# Side-chain changes in a nanobody against a Trametes ubiquitin-like protease domain protein

The starting design was a 115-residue nanobody (VHH) modelled against a protein from the fungus Trametes that contains a ubiquitin-like protease family domain. All structures here were computed, and each reported effect reflects how a prediction rated the interface, with nothing measured.

Target sequence, possibly one domain of the protein: MALRATIQPVKLDSDSLYIYTLPRLSNTFHWALVHIDGNGVATRHHWAATTLDPQGPEAYVEQALPHGPLSQVEKDHILAYFKISEYSPIDVTTLRRICASVFPKSYPTAQANRRADITGRAWVTHILEQLIGLERAQEIEELVKKHSTTCSNTFATDFLFQRPYEMQVYTL

Starting nanobody: QVQLVESGGGLVQAGGSLRLSCAASGFGGFNIIIYWYRQAPGKEREWVAAIQEEDDRTEYADSVKGRFTISRDNAKNTVYLQMNSLKPEDTAVYYCYVEFLGEYWGQGTQVTVSA

Here is the predicted structure of the unmutated complex.
Amino acid sequence: MALRATIQPVKLDSDSLYIYTLPRLSNTFHWALVHIDGNGVATRHHWAATTLDPQGPEAYVEQALPHGPLSQVEKDHILAYFKISEYSPIDVTTLRRICASVFPKSYPTAQANRRADITGRAWVTHILEQLIGLERAQEIEELVKKHSTTCSNTFATDFLFQRPYEMQVYTL
Amino acid sequence: QVQLVESGGGLVQAGGSLRLSCAASGFGGFNIIIYWYRQAPGKEREWVAAIQEEDDRTEYADSVKGRFTISRDNAKNTVYLQMNSLKPEDTAVYYCYVEFLGEYWGQGTQVTVSA
């Protein structure tokens, strides 16, 4: 069977902010933000490992997406994108400043960060708190976790049976 | 079907070299990181080196930097660990490891470095 990792989803909108998730062990996920400006220019922003050392530190990491916000979906096994419907567009410079303010530093290891509740999920939620308020950010966090769990189970089943996974797009 | 199979271990004198192989299949071309770990008798398993499929970026534990080189042959789905200037403290079972929807460990290959 020819591997087709995903079906092309509905195009992502300009002047929008999305969360995406991809699977991790222990029913957890890696969380990232994708900012798309009015001209369709996309950047990814996340709290992530800065080295391949599995005991290494983490930081806020930004990456340009010159080939569009969906260019890494199949290679990175992204489960879903979540559009934040109450988002009032900000420029990427403003988003960078907010992202940099969330966690001032990492502990020496990702494990120590996890014990201190310094996680990619918490990082995203704190940013959303600043953008759309505490109550809505917490609601979005729970919805992303719920849908990502369902998507991850489907992804695992599709992988087991060697069939393409259909990446999902939600509006929250 | 995911498979990780190590080979290339053996007995070598200190200062010698060995090349380990890890045949890694069943990951469907996804961007994965392939790790080498080792476990010496009576010690915990420790990370040695990593290579990322997407860009062949590599990283090494301090104890092996400059002596070990990890590389990949994508056409053969094989990752290599070239071990030079071997020391008796490098004696261990060497494992390849992938985290992808689960933890996948090879069965390991023994490396013994004699004085």

Numbering runs sequentially along each chain rather than following an antibody scheme.

The nanobody sat across neighboring patches of the target. F30 in CDR1, F100 and L101 in CDR3, and framework V2 gathered around the target's helical F155 and F159 and the nearby H77. The backbones of binder G29 and N31 hydrogen-bonded to target K75, while binder E99 and E103 lay against L25 on a target strand.

The target's loop from T51 to P54 met the binder's I33, Y35, W47, A50, Q52, R57 and E59, most of them converging on target L52. Each variant below was made from the best design so far, called the baseline, and compared with it.

## 1. A50F

Binder A50, in CDR2, rested its methyl group against target L52. With phenylalanine there, predicted binding was much weaker, and the model could not place the nanobody with confidence. A ring might seem a natural partner for leucine, but other binder side chains already surrounded L52, and there was probably no room for it.

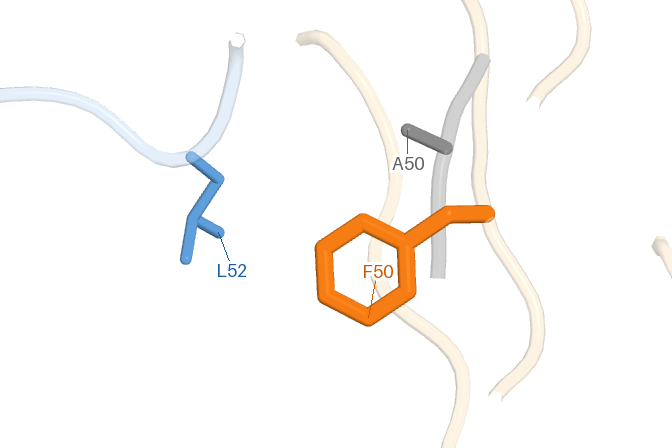
Binder A50F beside target L52, with the old side chain in gray, the new one in orange and target residues in blue. These views use one predicted model apiece and draw its polar contacts as dashes; a bond that most other predictions lack is treated as absent in the text.

## 2. F100S

In CDR3, F100 lay against the target's H77 and F159. Changing it to serine was predicted to be strongly deleterious, and no reliable complex emerged. A small hydroxyl side chain cannot cover those rings as phenylalanine does, so the likely cost was lost hydrophobic burial.

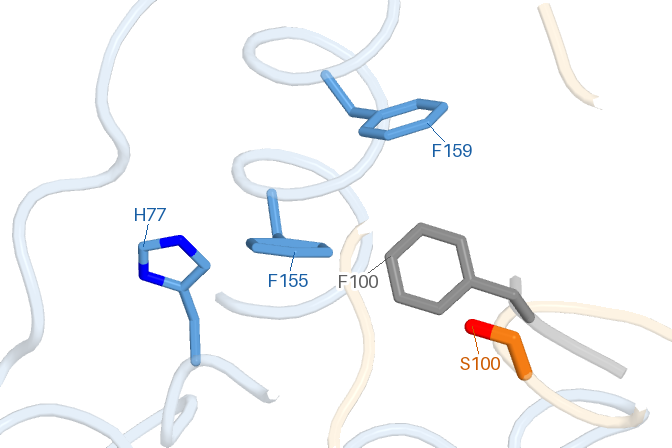
Binder F100S with target H77, F155 and F159.

## 3. F30H+T58K

F30 in CDR1 contacted target E74, H77, F155 and F159, whereas T58 in CDR2 only grazed target L52. The calculation heavily disfavored the pair and left the binding mode uncertain. Histidine is smaller and more polar than phenylalanine and may have suited that aromatic patch poorly, though the added lysine could also have contributed.

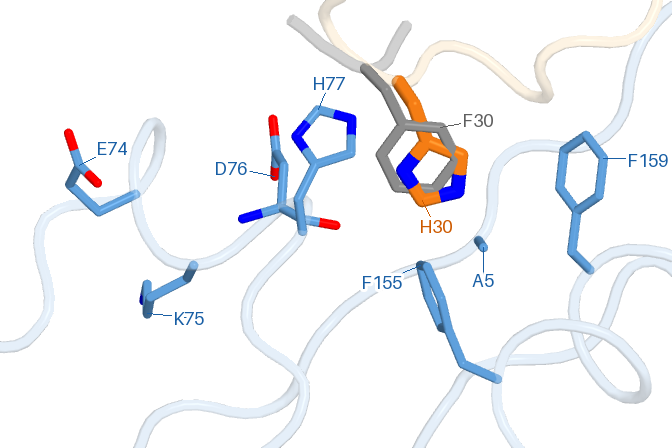
Binder F30H among target residues including E74, H77, F155 and F159.

## 4. F27Y+R57Q

Binder F27, in CDR1, was at the fringe of target F159, and R57, in CDR2, lay along target L52. Predicted binding fell sharply, with no dependable placement of the nanobody. Arginine's long aliphatic stem can cover a leucine, and glutamine may have been too short to replace it. The effect of the new hydroxyl at 27 could not be separated from this.

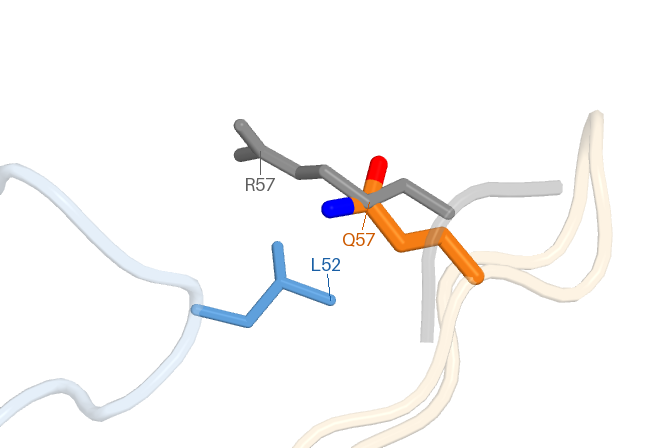
Binder R57Q next to target L52.

## 5. G102Q

G102 in CDR3 made only glancing contact with target L25. Glutamine was predicted to be beneficial, and this variant became the baseline.

The new side chain also did no more than brush L25, so the contacts did not explain the gain. Replacing a flexible glycine may have steadied the loop that presents F100 and L101.

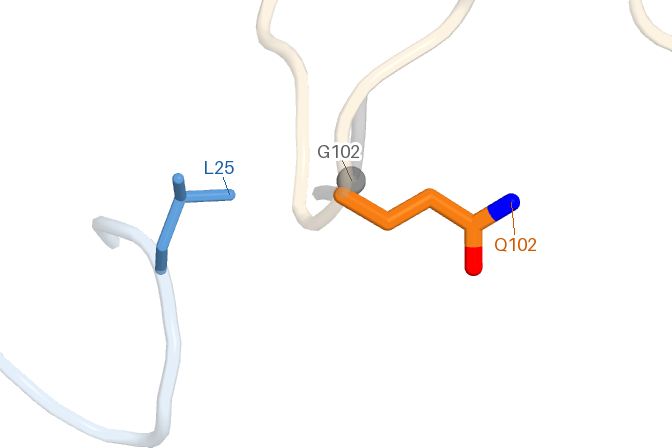
Binder G102Q near target L25.

## 6. F30L+N31E

In the new baseline, binder F30 packed against target H77, F155 and F159, and N31 formed a backbone-to-backbone hydrogen bond with target K75. Together the changes made predicted binding far weaker.

L30 only skimmed H77 and F159, E31 lost the hydrogen bond and hardly reached K75, and binder F100 lost its packing on H77. CDR1 seemed to have loosened, with consequences for CDR3. Leucine lacks a ring's broad face, which may explain part of this, but neither change was tested alone.

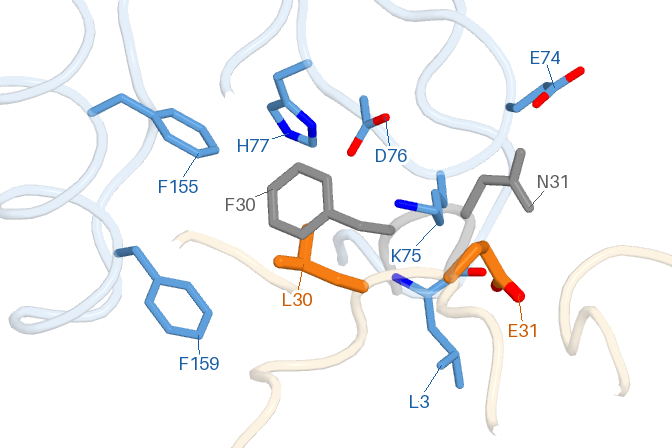
Binder F30L+N31E with target residues including K75, H77, F155 and F159.

## 7. E99I

Binder E99, in CDR3, leaned on target L25. Isoleucine in its place was strongly disfavored by the calculation.

I99 still packed on L25, so the contacts offered no clear reason. The glutamate's charge may have mattered near target R24, or a beta-branched residue may have disturbed CDR3. Giving a leucine a more hydrophobic neighbor did not guarantee a better interface.

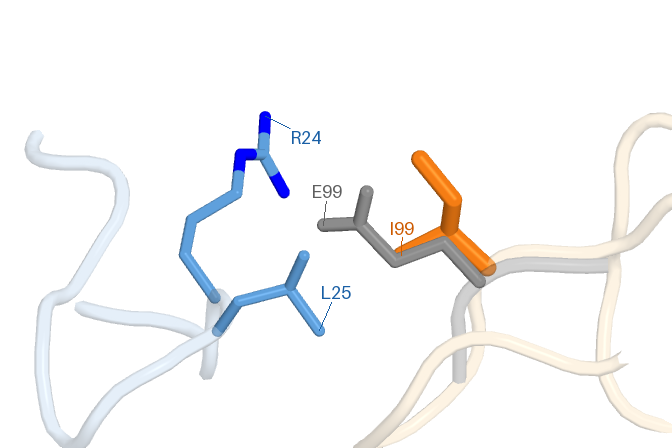
Binder E99I beside target R24 and L25.

## 8. N31D+Q52R

Binder N31 supplied the backbone hydrogen bond to target K75, and binder Q52, in CDR2, packed on target L52. The combination was predicted to be neutral, so it was not carried forward.

D31 kept the hydrogen bond while bringing a negative charge close to target D76, and R52 still covered L52. Binder G29 gained a backbone hydrogen bond to target R4, which F30 now touched as well. Either both changes were tolerated, or their gains and costs cancelled.

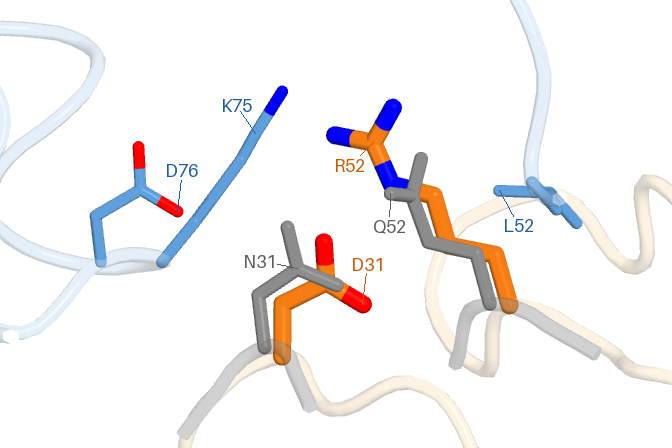
Binder N31D+Q52R with target L52, K75 and D76.

## 9. F30S+E99Y

These changes replaced the binder's F30, which met target H77, F155 and F159, and its E99, which met target L25. Predicted binding was much weaker, and the model settled on no trustworthy arrangement. Serine removed the ring from the aromatic patch, and tyrosine removed a glutamate whose replacement had already been costly. Either could plausibly account for the loss.

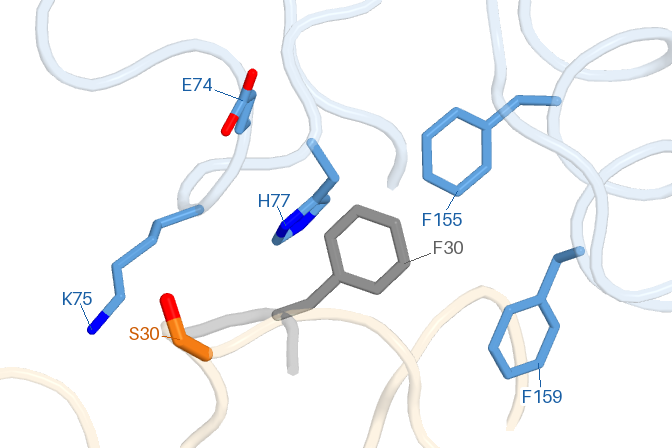
Binder F30S, with the variant laid onto the earlier design's pose, near target E74, K75, H77, F155 and F159.

## 10. Y35F+L101W

Binder Y35 rested on target P54, while L101 in CDR3 fitted among target P23, F155, A156 and F159. The pair was predicted to be highly deleterious.

Both new side chains kept the same partners, leaving the loss unexplained by contacts. Tryptophan may have been too bulky for a site that leucine already filled, or the tyrosine hydroxyl may have had a structural role.

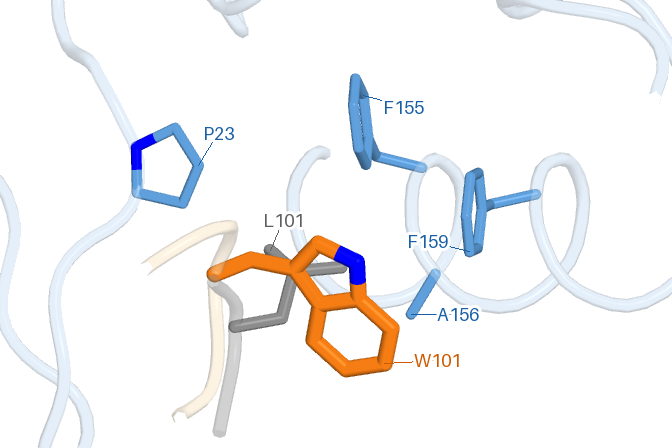
Binder L101W among target P23, F155, A156 and F159.

## 11. Y35S+A50D

Both positions faced the same target loop, binder Y35 at P54 and binder A50 at L52. The calculation disfavored this variant by a wide margin and gave no confident complex. Serine gave up the ring that covered the proline, and aspartate put a charge against a leucine, not far from target D53. Both looked like poor matches for a largely nonpolar contact.

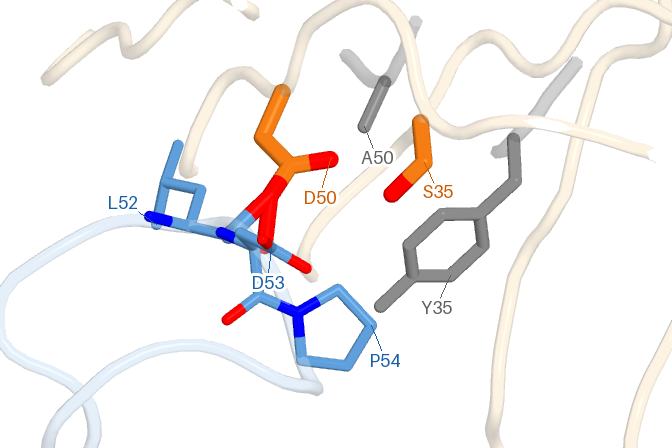
Binder Y35S+A50D by target L52, D53 and P54.

## 12. E103Q

E103 in CDR3 packed against target L25. Swapping its acid for an amide left predicted binding essentially unchanged, and the baseline stayed as it was. Q103 made the same contact, suggesting that this position used the shape of its side chain and had little need for the charge.

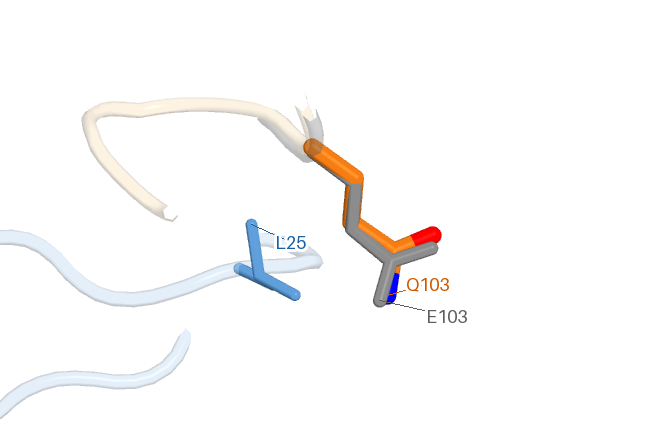
Binder E103Q against target L25.

## 13. F30Y+N31D

This variant altered adjacent CDR1 residues: F30, against target H77, F155 and F159, and N31, bonded through its backbone to target K75. Predicted binding was stronger, and both changes joined G102Q in the baseline.

Y30 kept H77 and F155 but exchanged F159 for D76, while D31 preserved the backbone bond despite its like charge near D76. Tyrosine retains the ring and adds a polar tip, which could suit the border between aromatic and charged surface. N31D had appeared in a neutral pair in variant 8, hinting at a role for the tyrosine, but neither change was isolated.

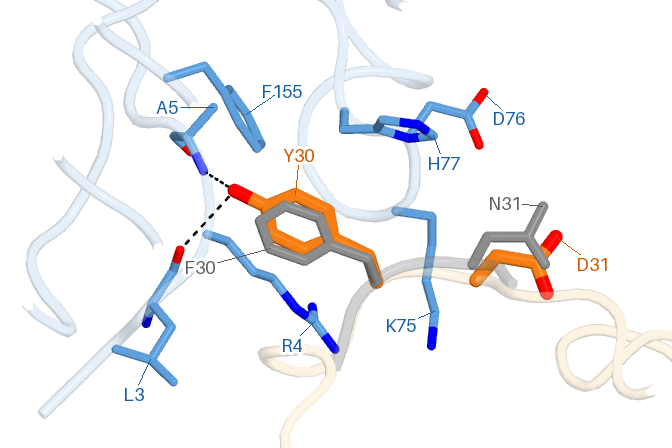
Binder F30Y+N31D with target residues including K75, D76, H77 and F155.

## 14. Y30F+A50V

Binder Y30, now against target D76, H77 and F155, reverted to phenylalanine, and A50, against target L52, grew to valine. This was predicted to be severely deleterious, with no credible docking. Since earlier designs had docked with F30, crowding by valine was the more likely cause. That reading would fit the other variants that enlarged position 50, although the reversion may have added to the loss.

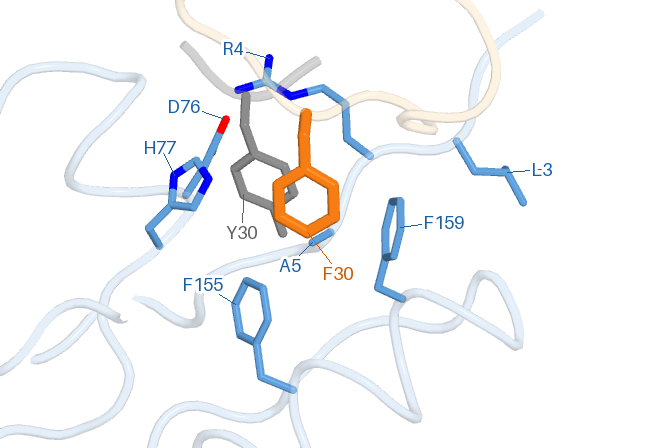
Binder Y30F near target residues including D76, H77, F155 and F159.

## 15. I33T+E59Y

I33 in CDR1 touched target L52, and E59 in CDR2 touched target T51 and L52. Predicted binding dropped steeply, and the nanobody's position became uncertain. Threonine would offer the leucine less nonpolar surface, while tyrosine would put a rigid ring where a flexible acid had been. Either might have spoiled the fit around this loop.

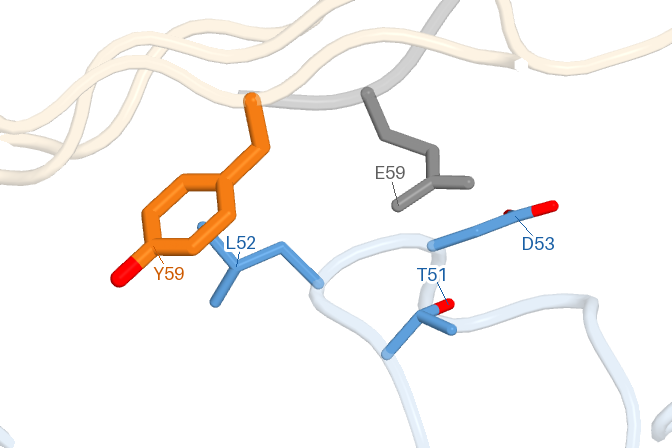
Binder E59Y alongside target T51, L52 and D53.

## 16. G26I+Q102W

Both binder residues were peripheral, G26 in CDR1 just reaching target F159 and Q102 just reaching target L25. The calculation strongly disfavored the two changes together.

I26 remained marginal, but W102 found target A156 and L160. In CDR1, Y30 left target D76 and F155 for F159, and D31 gained packing on K75. The added bulk apparently shifted the interface, and the new hydrophobic contacts did not make up for it. Losing glycine's backbone freedom at 26 may also have mattered.

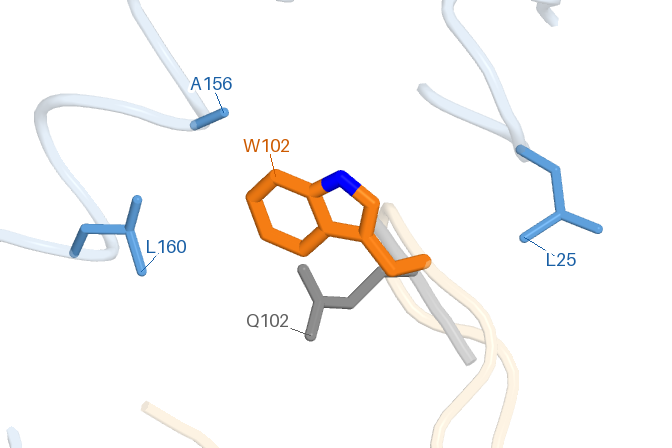
Binder Q102W with target L25, A156 and L160.

## 17. Q52N

Binder Q52, which packed on target L52, was shortened by a methylene group. Predicted binding was weaker, though the loss was less severe than in the other disfavored variants.

N52 still touched the leucine, and binder E59 gained a hydrogen bond to its backbone, so the contacts alone did not account for the decline. With arginine seemingly tolerated here in variant 8, a longer side chain may simply cover L52 better.

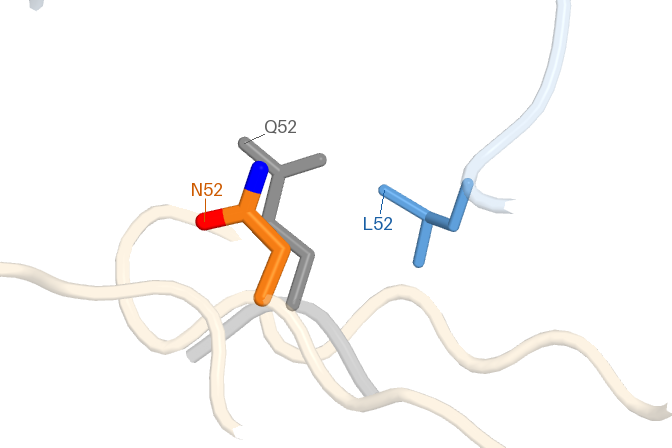
Binder Q52N against target L52.

## 18. Y30F+D31P

Binder Y30 packed on target D76, H77 and F155, and D31 made the backbone hydrogen bond to target K75. Replacing them with phenylalanine and proline was predicted to be markedly deleterious.

F30 kept the tyrosine's partners and added F159, but P31 lost the bond to K75 and formed a backbone bond to H77 instead. Binder I33 came off target L52, while E59 gained a hydrogen bond to that residue's backbone. Proline has no amide hydrogen and restricts the chain, so it probably reshaped CDR1, though the reversion's share was unknown.

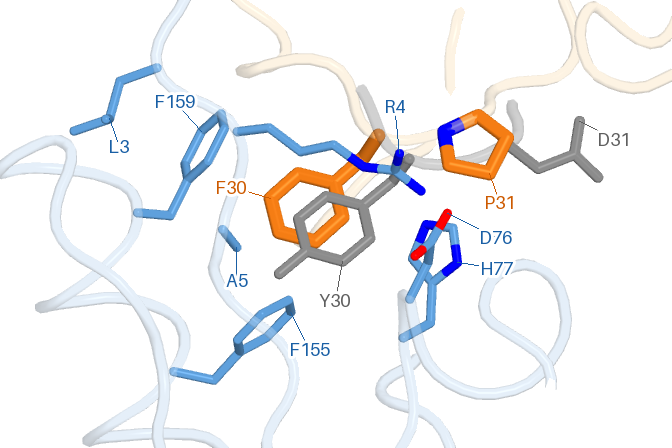
Binder Y30F+D31P with target residues including D76, H77, F155 and F159.

## The best design and what this target wants

The best design was variant 13, carrying F30Y+N31D+G102Q. Its predicted binding was much stronger than that of the start, and its interface was modelled with confidence.

Final nanobody: QVQLVESGGGLVQAGGSLRLSCAASGFGGYDIIIYWYRQAPGKEREWVAAIQEEDDRTEYADSVKGRFTISRDNAKNTVYLQMNSLKPEDTAVYYCYVEFLQEYWGQGTQVTVSA

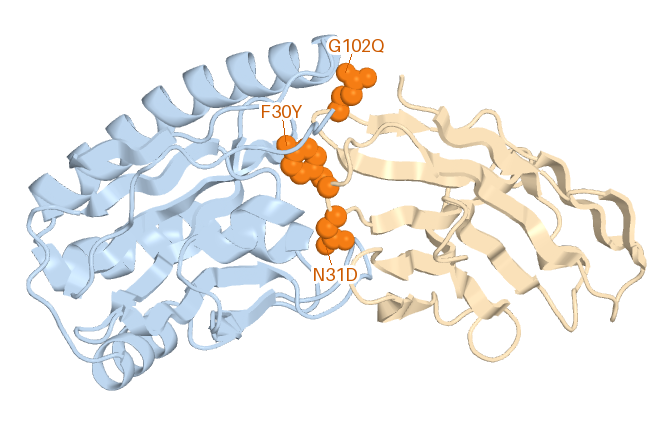
The whole final complex, with the target in pale blue, the binder in pale orange and the side chains changed by F30Y+N31D+G102Q as orange spheres.

At the target's H77, F155 and F159, the predictions favored aromatic side chains at binder positions 30 and 100, with leucine retained at 101. The best CDR1 paired Y30 with D31. Asparagine and aspartate at 31 both kept the backbone bond to target K75, which was lost in the disfavored variants containing glutamate or proline there.

Around target L52 and P54, they favored the original close fit: a small alanine at binder position 50, a side chain of at least glutamine's length at 52, and I33, Y35, R57 and E59 left in place. Evidence for those last residues came only from paired changes, and the framework contacts V2 and W47 were never varied.

Near target L25, the calculation preferred glutamate to isoleucine at binder position 99 and glutamine to glycine at 102, and it accepted glutamate or glutamine at 103. The changes to avoid, on these predictions, are those that enlarge position 50, remove the rings at 30 or 100, disturb the CDR1 backbone, or crowd CDR3 with tryptophan.